User: The target is a putative restriction endonuclease domain-containing protein from Pseudomonadota.

Target sequence: MGMAQLKRDFGTTEEFLAWEETQELRHEFVDGHIYAMVGARRIHVEVTMNVGTLLKSALRGTPCRPYMLDLKLRLAEDIYYPDILVTCHPEDLSADRFVQRPKVIIEVLSESTASYDRGRKFAAYRRIAELEEYVLIDPELRTIETYRRVGNDWLLATSEAPLGLVLKSLDFIAAPEAVFENL

Starting minibinder: MARELRVYFEDGLIYLVDSEGQKVAMDFDEDDELNKRQDEIFREAIKMMSRGASPEEVIKFLRENLR

Folding the sequences together gives this model.
Amino acid sequence: MGMAQLKRDFGTTEEFLAWEETQELRHEFVDGHIYAMVGARRIHVEVTMNVGTLLKSALRGTPCRPYMLDLKLRLAEDIYYPDILVTCHPEDLSADRFVQRPKVIIEVLSESTASYDRGRKFAAYRRIAELEEYVLIDPELRTIETYRRVGNDWLLATSEAPLGLVLKSLDFIAAPEAVFENL
Amino acid sequence: MARELRVYFEDGLIYLVDSEGQKVAMDFDEDDELNKRQDEIFREAIKMMSRGASPEEVIKFLRENLR
Repeated sequence: MGMAQLKRDFGTTEEFLAWEETQELRHEFVDGHIYAMVGARRIHVEVTMNVGTLLKSALRGTPCRPYMLDLKLRLAEDIYYPDILVTCHPEDLSADRFVQRPKVIIEVLSESTASYDRGRKFAAYRRIAELEEYVLIDPELRTIETYRRVGNDWLLATSEAPLGLVLKSLDFIAAPEAVFENL
Repeated sequence: MARELRVYFEDGLIYLVDSEGQKVAMDFDEDDELNKRQDEIFREAIKMMSRGASPEEVIKFLRENLR
């Protein structure tokens, strides 16, 4: 998912949200800056669909719900659109317009956003107390990079065959063939 | 077992640490050209890990290839 910074015309998140409702594109609102979200490549959408479908099936009947695309994540004054998130928190499950307490966030990498996803975006997401796992999936290299919270630190783990996407916080495993299906 | 590196964050940097305490720092907030270089190197490190490279091998690779 590519991004382009726009001018800063808004003083509040509420002003941004009202403005965004009039726009053709979704935008993230971070530190007072507005970033337009441009369309994704087919392989990014394939991975998003594959993972979203796998999670929806696996989490049926549990208190946890996966969401993909179009659902806002609000962190204080900032608004993000993660590719996929999972929340198990009752306040999020009853919320209408945005969630705030995901347990898992998954981003599907593109060349234009990879450094941002690893740097400033992850820094912001680490402030979410409920976040247990942050996953970066590279559809071109077919790698899965998982940051898992352990106490006050994190572990970086990668997929190893036959395991692909391993989400310990959800007791969930999907094989690489399922994650990267039809690429 | 799973190939894992300990990670912590300090002063805006990401530190990756192997089991012997050897570490490397990365800064994804640098200019666009340096970020692209670091991202390419880090993508290779992730690929090495996915193929079974030890944490020590990965840290050595990162130290040798980052500026």

All structures and binding outcomes here are computed, not measured. What does Phe9Ile + Phe42Ile + Ser50Phe do?

Reply: It causes a large predicted loss. Binder Ile9 lacks Phe9's contacts with target Phe122 and Trp154, while Ile42 still meets target Arg118. Binder position 50 trades a backbone hydrogen bond to target Thr158 for packing against Thr143, Ile144 and Ala161. Losing the aromatic contacts may matter, but no mutation is isolated.

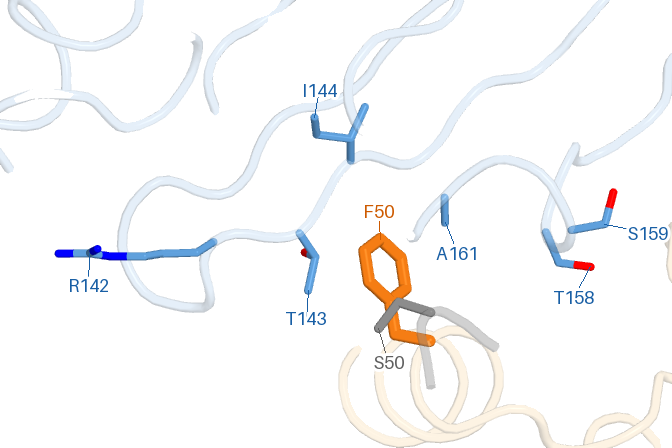
Ser50Phe near target Thr143 and Thr158, with the old side chain gray, the new orange and target residues blue. The close-ups each come from a single predicted structure, whose polar contacts are dashed; only those that persist from model to model count as bonds in the text.

User: What about Phe42Met?

Reply: Predicted binding is stronger, and this becomes the parent sequence. Both side chains reach from the binder's helix to target Arg118. Flexible methionine may let the binder settle differently: its Val7 gains target Tyr147, and its Phe9 exchanges target Trp154 for Ala123.

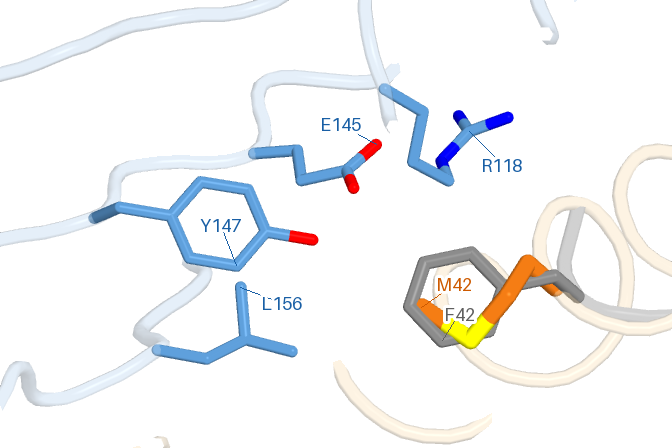
Phe42Met with target Arg118, Tyr147 and Leu156.

User: And Asp39Leu?

Reply: It is predicted to be harmful. This binder helix position still touches target Ala114 and Arg118, but leucine cannot make aspartate's salt bridge to that arginine, which probably explains the loss.

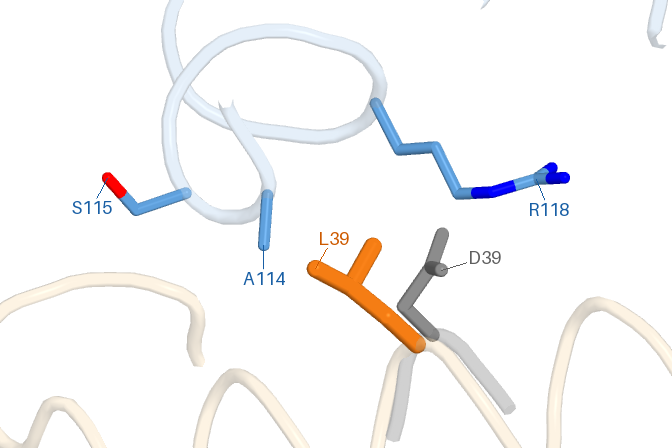
Asp39Leu with target Ala114, Ser115 and Arg118.

User: How does Met1Gln + Asn35Asp + Asp39Met fare?

Reply: It comes out behind in the prediction. Binder Asp35 rests against target Ser115, but position 1 loses its backbone hydrogen bond to target Glu160. Binder position 39 again gives up the bridge to target Arg118, a likely contributor given the previous step.

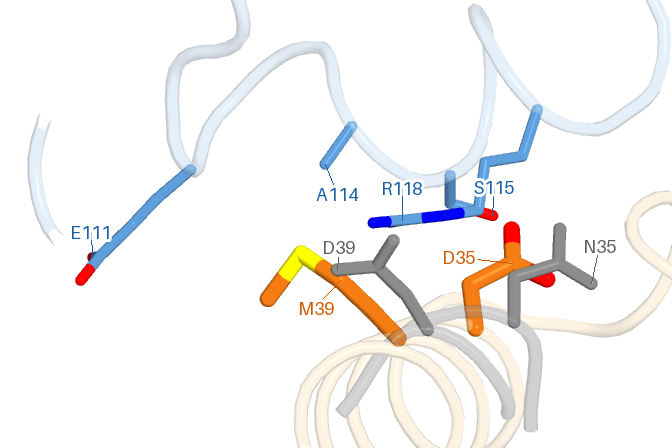
Asp39Met and Asn35Asp near target Ser115 and Arg118.

User: What happens with Tyr8Arg?

Reply: The result is a poorer predicted binder. On the binder's first strand, arginine keeps tyrosine's contact with target Asp153 and adds a salt bridge to it. That looks favorable, so the contacts don't explain the outcome.

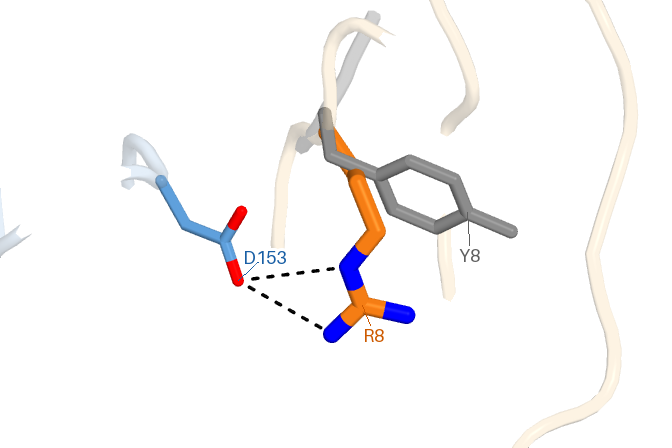
Tyr8Arg beside target Asp153.

User: And Asp29Asn?

Reply: It is predicted to be harmless, with no gain, so the parent sequence stays. The binder's loop loses its salt bridge to target Arg120, which neutral asparagine only grazes. That charge pair appears dispensable.

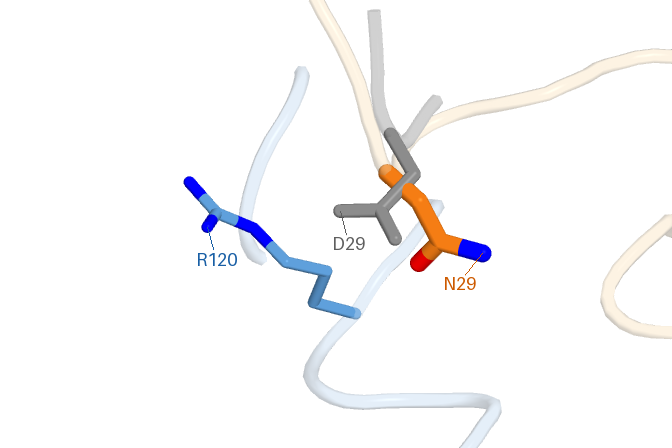
Asp29Asn beside target Arg120.

User: What does Glu4Arg + Leu5Ala + Lys47Met do?

Reply: Predicted binding is much weaker. Reversing the charge at binder position 4 breaks the salt bridge with target Arg148 and puts a positive group near target Lys168. Binder Ala5 keeps the backbone hydrogen bond to target Leu156 but loses leucine's packing there. Binder Met47 retains target Leu141 and adds Thr143. Positions 4 and 5 look the likelier causes, though their effects cannot be separated.

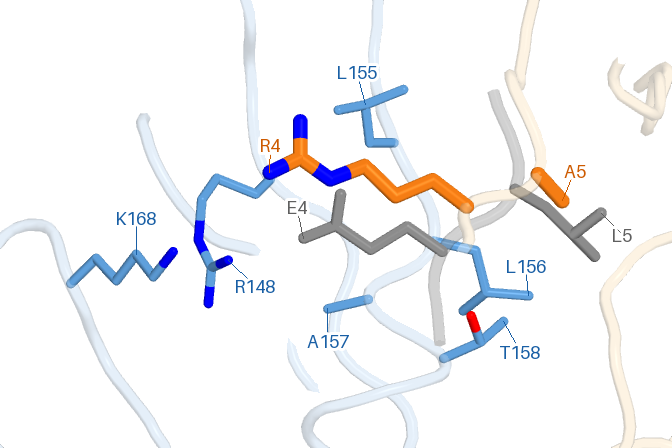
Glu4Arg and Leu5Ala with target Arg148, Leu156 and Lys168.

User: How about Ser50Asp?

Reply: The prediction is about level, and the mutation is not kept. Serine on the binder's helix makes a backbone hydrogen bond to target Thr158; aspartate bonds to both Thr158 and Ser159. The cost of taking a charged group out of water may cancel the benefit.

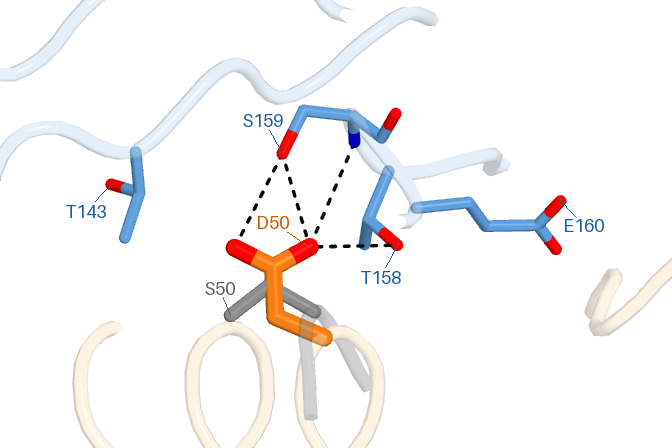
Ser50Asp with target Thr158 and Ser159.

User: What comes of Phe28Pro + Asn35Gln + Lys47Tyr?

Reply: This step is a predicted gain and becomes the parent sequence. In the binder's loop, Phe28 lies against target Ser115, Arg118 and Gly119, whereas Pro28 meets Gly119 and Arg120, with a backbone hydrogen bond to the latter. Binder Gln35 only brushes the target, Tyr47 keeps lysine's contact with target Leu141, and Phe9 regains target Trp154. Proline may hold the loop in a useful shape, but the credit belongs to the set.

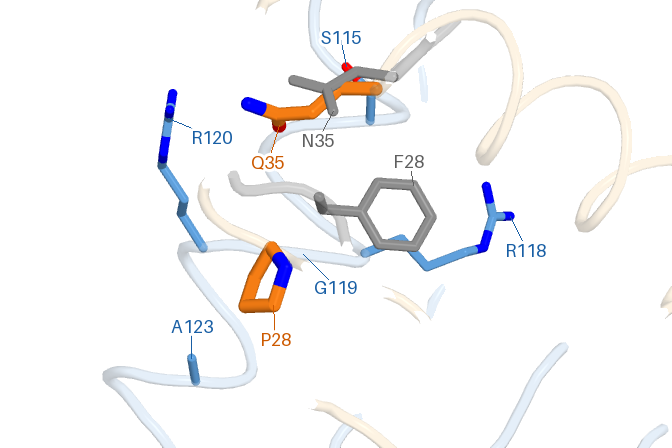
Phe28Pro and Asn35Gln with target Ser115, Gly119 and Arg120.

User: And Val7Ala + Asp39Glu + Ser50Leu?

Reply: The combination is predicted to be harmful. Binder Ala7 keeps the strand's backbone bond to target Trp154 but no longer reaches Leu156. Binder Glu39 preserves the bridge to target Arg118, Leu50 only skims the surface, and Tyr47 loses target Leu141. Thinner hydrophobic packing is a possible cause.

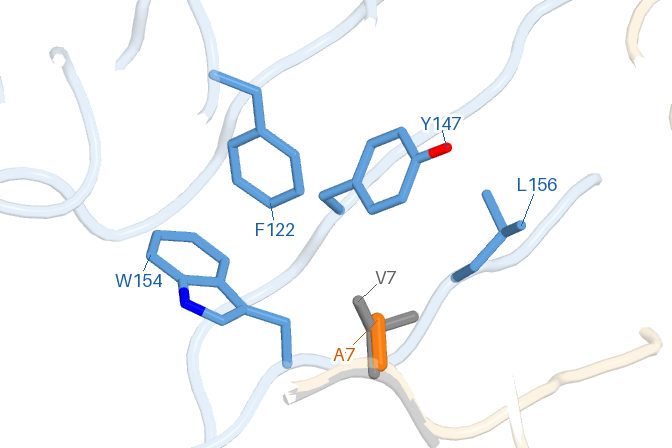
Val7Ala with target Tyr147, Trp154 and Leu156.

User: What about Asp32Glu + Arg37Glu + Leu66Val?

Reply: Predicted binding is essentially unchanged, and the parent sequence stays. None of these binder positions touches the target consistently before or after, which probably explains why even a charge reversal is tolerated.

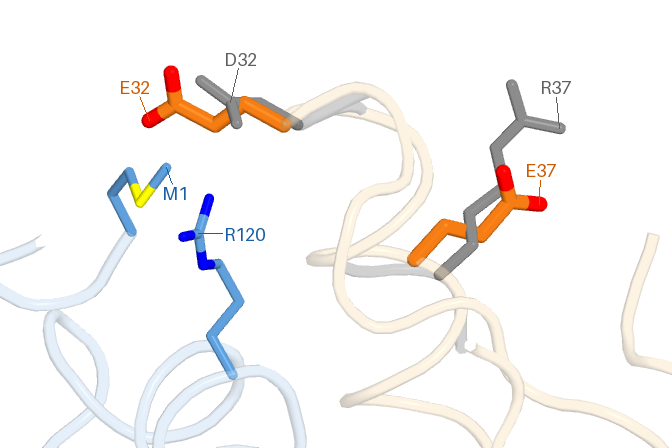
Asp32Glu and Arg37Glu with target Met1 and Arg120.

User: How does Asp31Ser + Gln35Asn + Met42Ala do?

Reply: It falls behind in the prediction. Binder position 31 has no lasting target contact either way, and 35 remains marginal. Binder Ala42 still touches target Arg118 but offers much less surface than methionine. That may be the cost, although the contacts don't settle it.

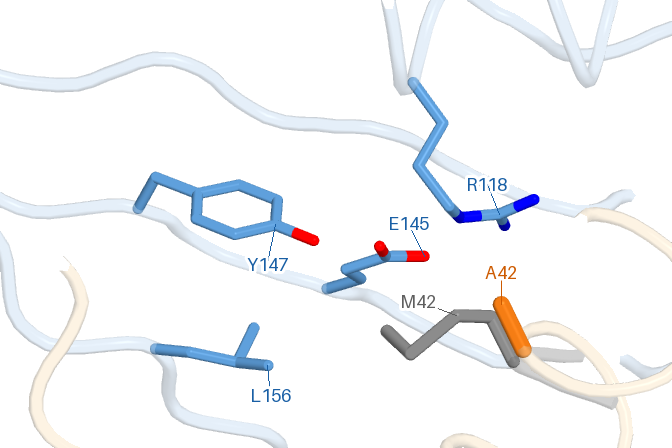
Met42Ala with target Arg118, Tyr147 and Leu156.

User: And Asp39Glu alone?

Reply: It is neutral in the prediction and is not kept. Like aspartate, glutamate lies against target Ala114 and Ser115 and pairs with Arg118. Set beside leucine and methionine, this suggests that charge matters more than length here. It also points toward Val7Ala or Ser50Leu in the earlier combined loss.

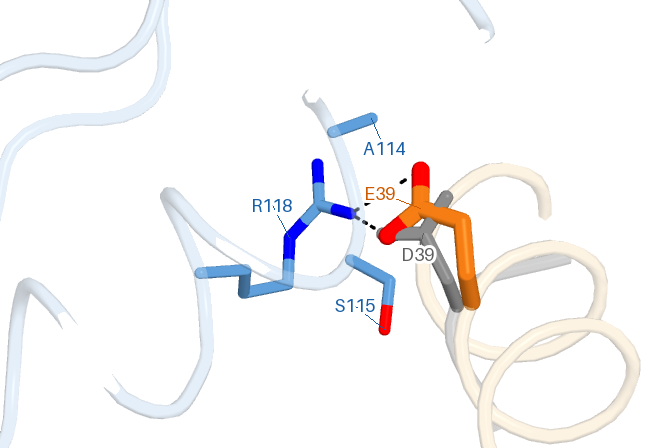
Asp39Glu with target Ala114, Ser115 and Arg118.

User: What does Asp32Glu do by itself?

Reply: There is no clear predicted change, so the parent sequence stands. This binder helix position keeps its charge, and neither side chain steadily engages the target.

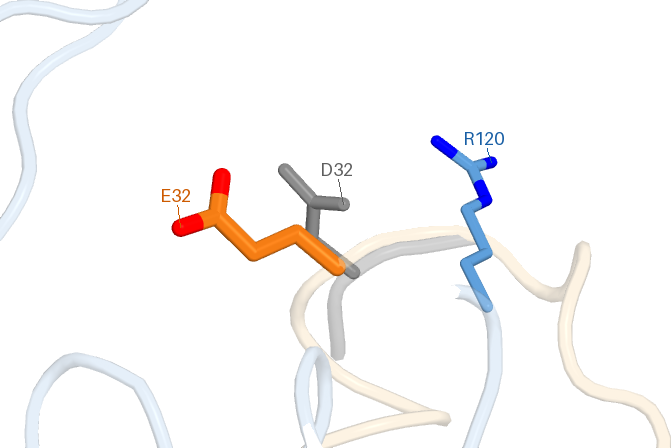
Asp32Glu with target Arg120.

User: What about Tyr8Asn + Ile14Leu + Ser50Gln?

Reply: That is a far poorer predicted binder. Binder Asn8 replaces packing against target Asp153 with a hydrogen bond, and Gln50 bonds to the target backbone at Arg142 and Ile144. However, position 14, on the binder's second strand, loses its light touch on target Arg118 and Gly119. Binder Phe9 and Tyr47 lose target Ala123 and Leu141 respectively, and Pro28 loses its hydrogen bond to target Arg120. The new polar bonds may come at the expense of overall fit.

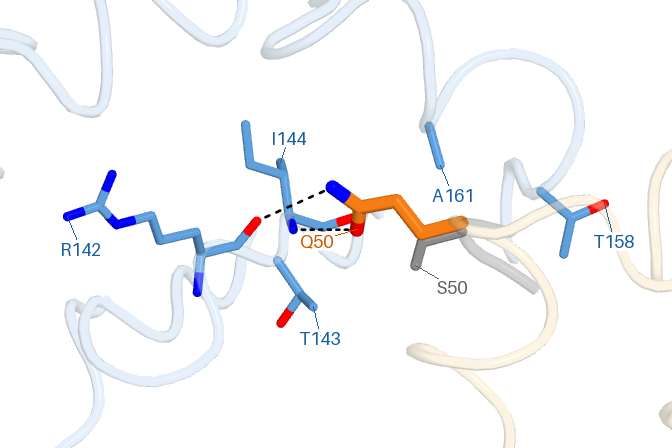
Ser50Gln with target Arg142, Thr143 and Ile144.

User: Which design is best overall, and what does this target want?

Reply: The best carries Phe28Pro + Asn35Gln + Phe42Met + Lys47Tyr. It is a far better predicted binder than the start, with a confidently modelled interface.

Final sequence: MARELRVYFEDGLIYLVDSEGQKVAMDPDEDDELQKRQDEIMREAIYMMSRGASPEEVIKFLRENLR

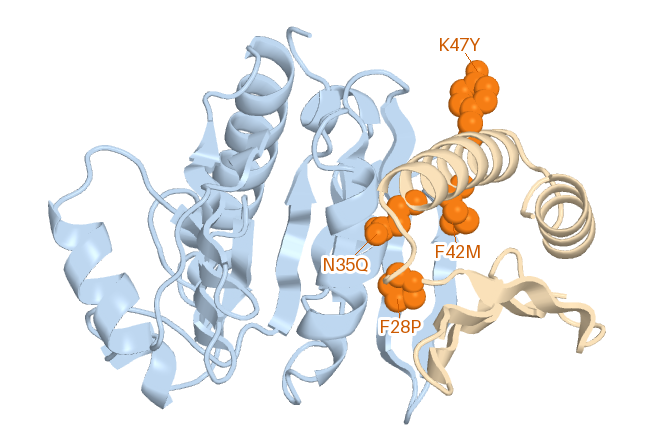
The final complex, with the target pale blue, the binder pale orange and side chains that differ from the start as orange spheres.

The predictions favor a binder strand that pairs with the target backbone at Trp154 and Leu156 and covers those residues with hydrophobic Leu5 and Val7. Aromatic Phe9 extends that patch to target Phe122, while binder Glu4 and Arg6 complement the charges of target Arg148 and Asp153.

On the binder's helix, the clearest preferences are an acidic residue at 39 and methionine over phenylalanine at 42, both facing target Arg118. Binder Arg43 pairs with target Asp138, and hydrophobic Ile46 and Met49 cover target Leu156 and Thr158, though no step varies them. Binder Pro28, Gln35 and Tyr47 are favored as a group.

The predictions argue against a hydrophobic residue at binder position 39 or arginine at 8. Less certainly, because the evidence comes from combined mutations, they disfavor a positive charge at 4, smaller side chains at 5, 7 or 9, alanine at 42, and phenylalanine, leucine or glutamine at 50. Overall, they favor preserving the hydrophobic packing and the bridge to target Arg118 over adding polar contacts.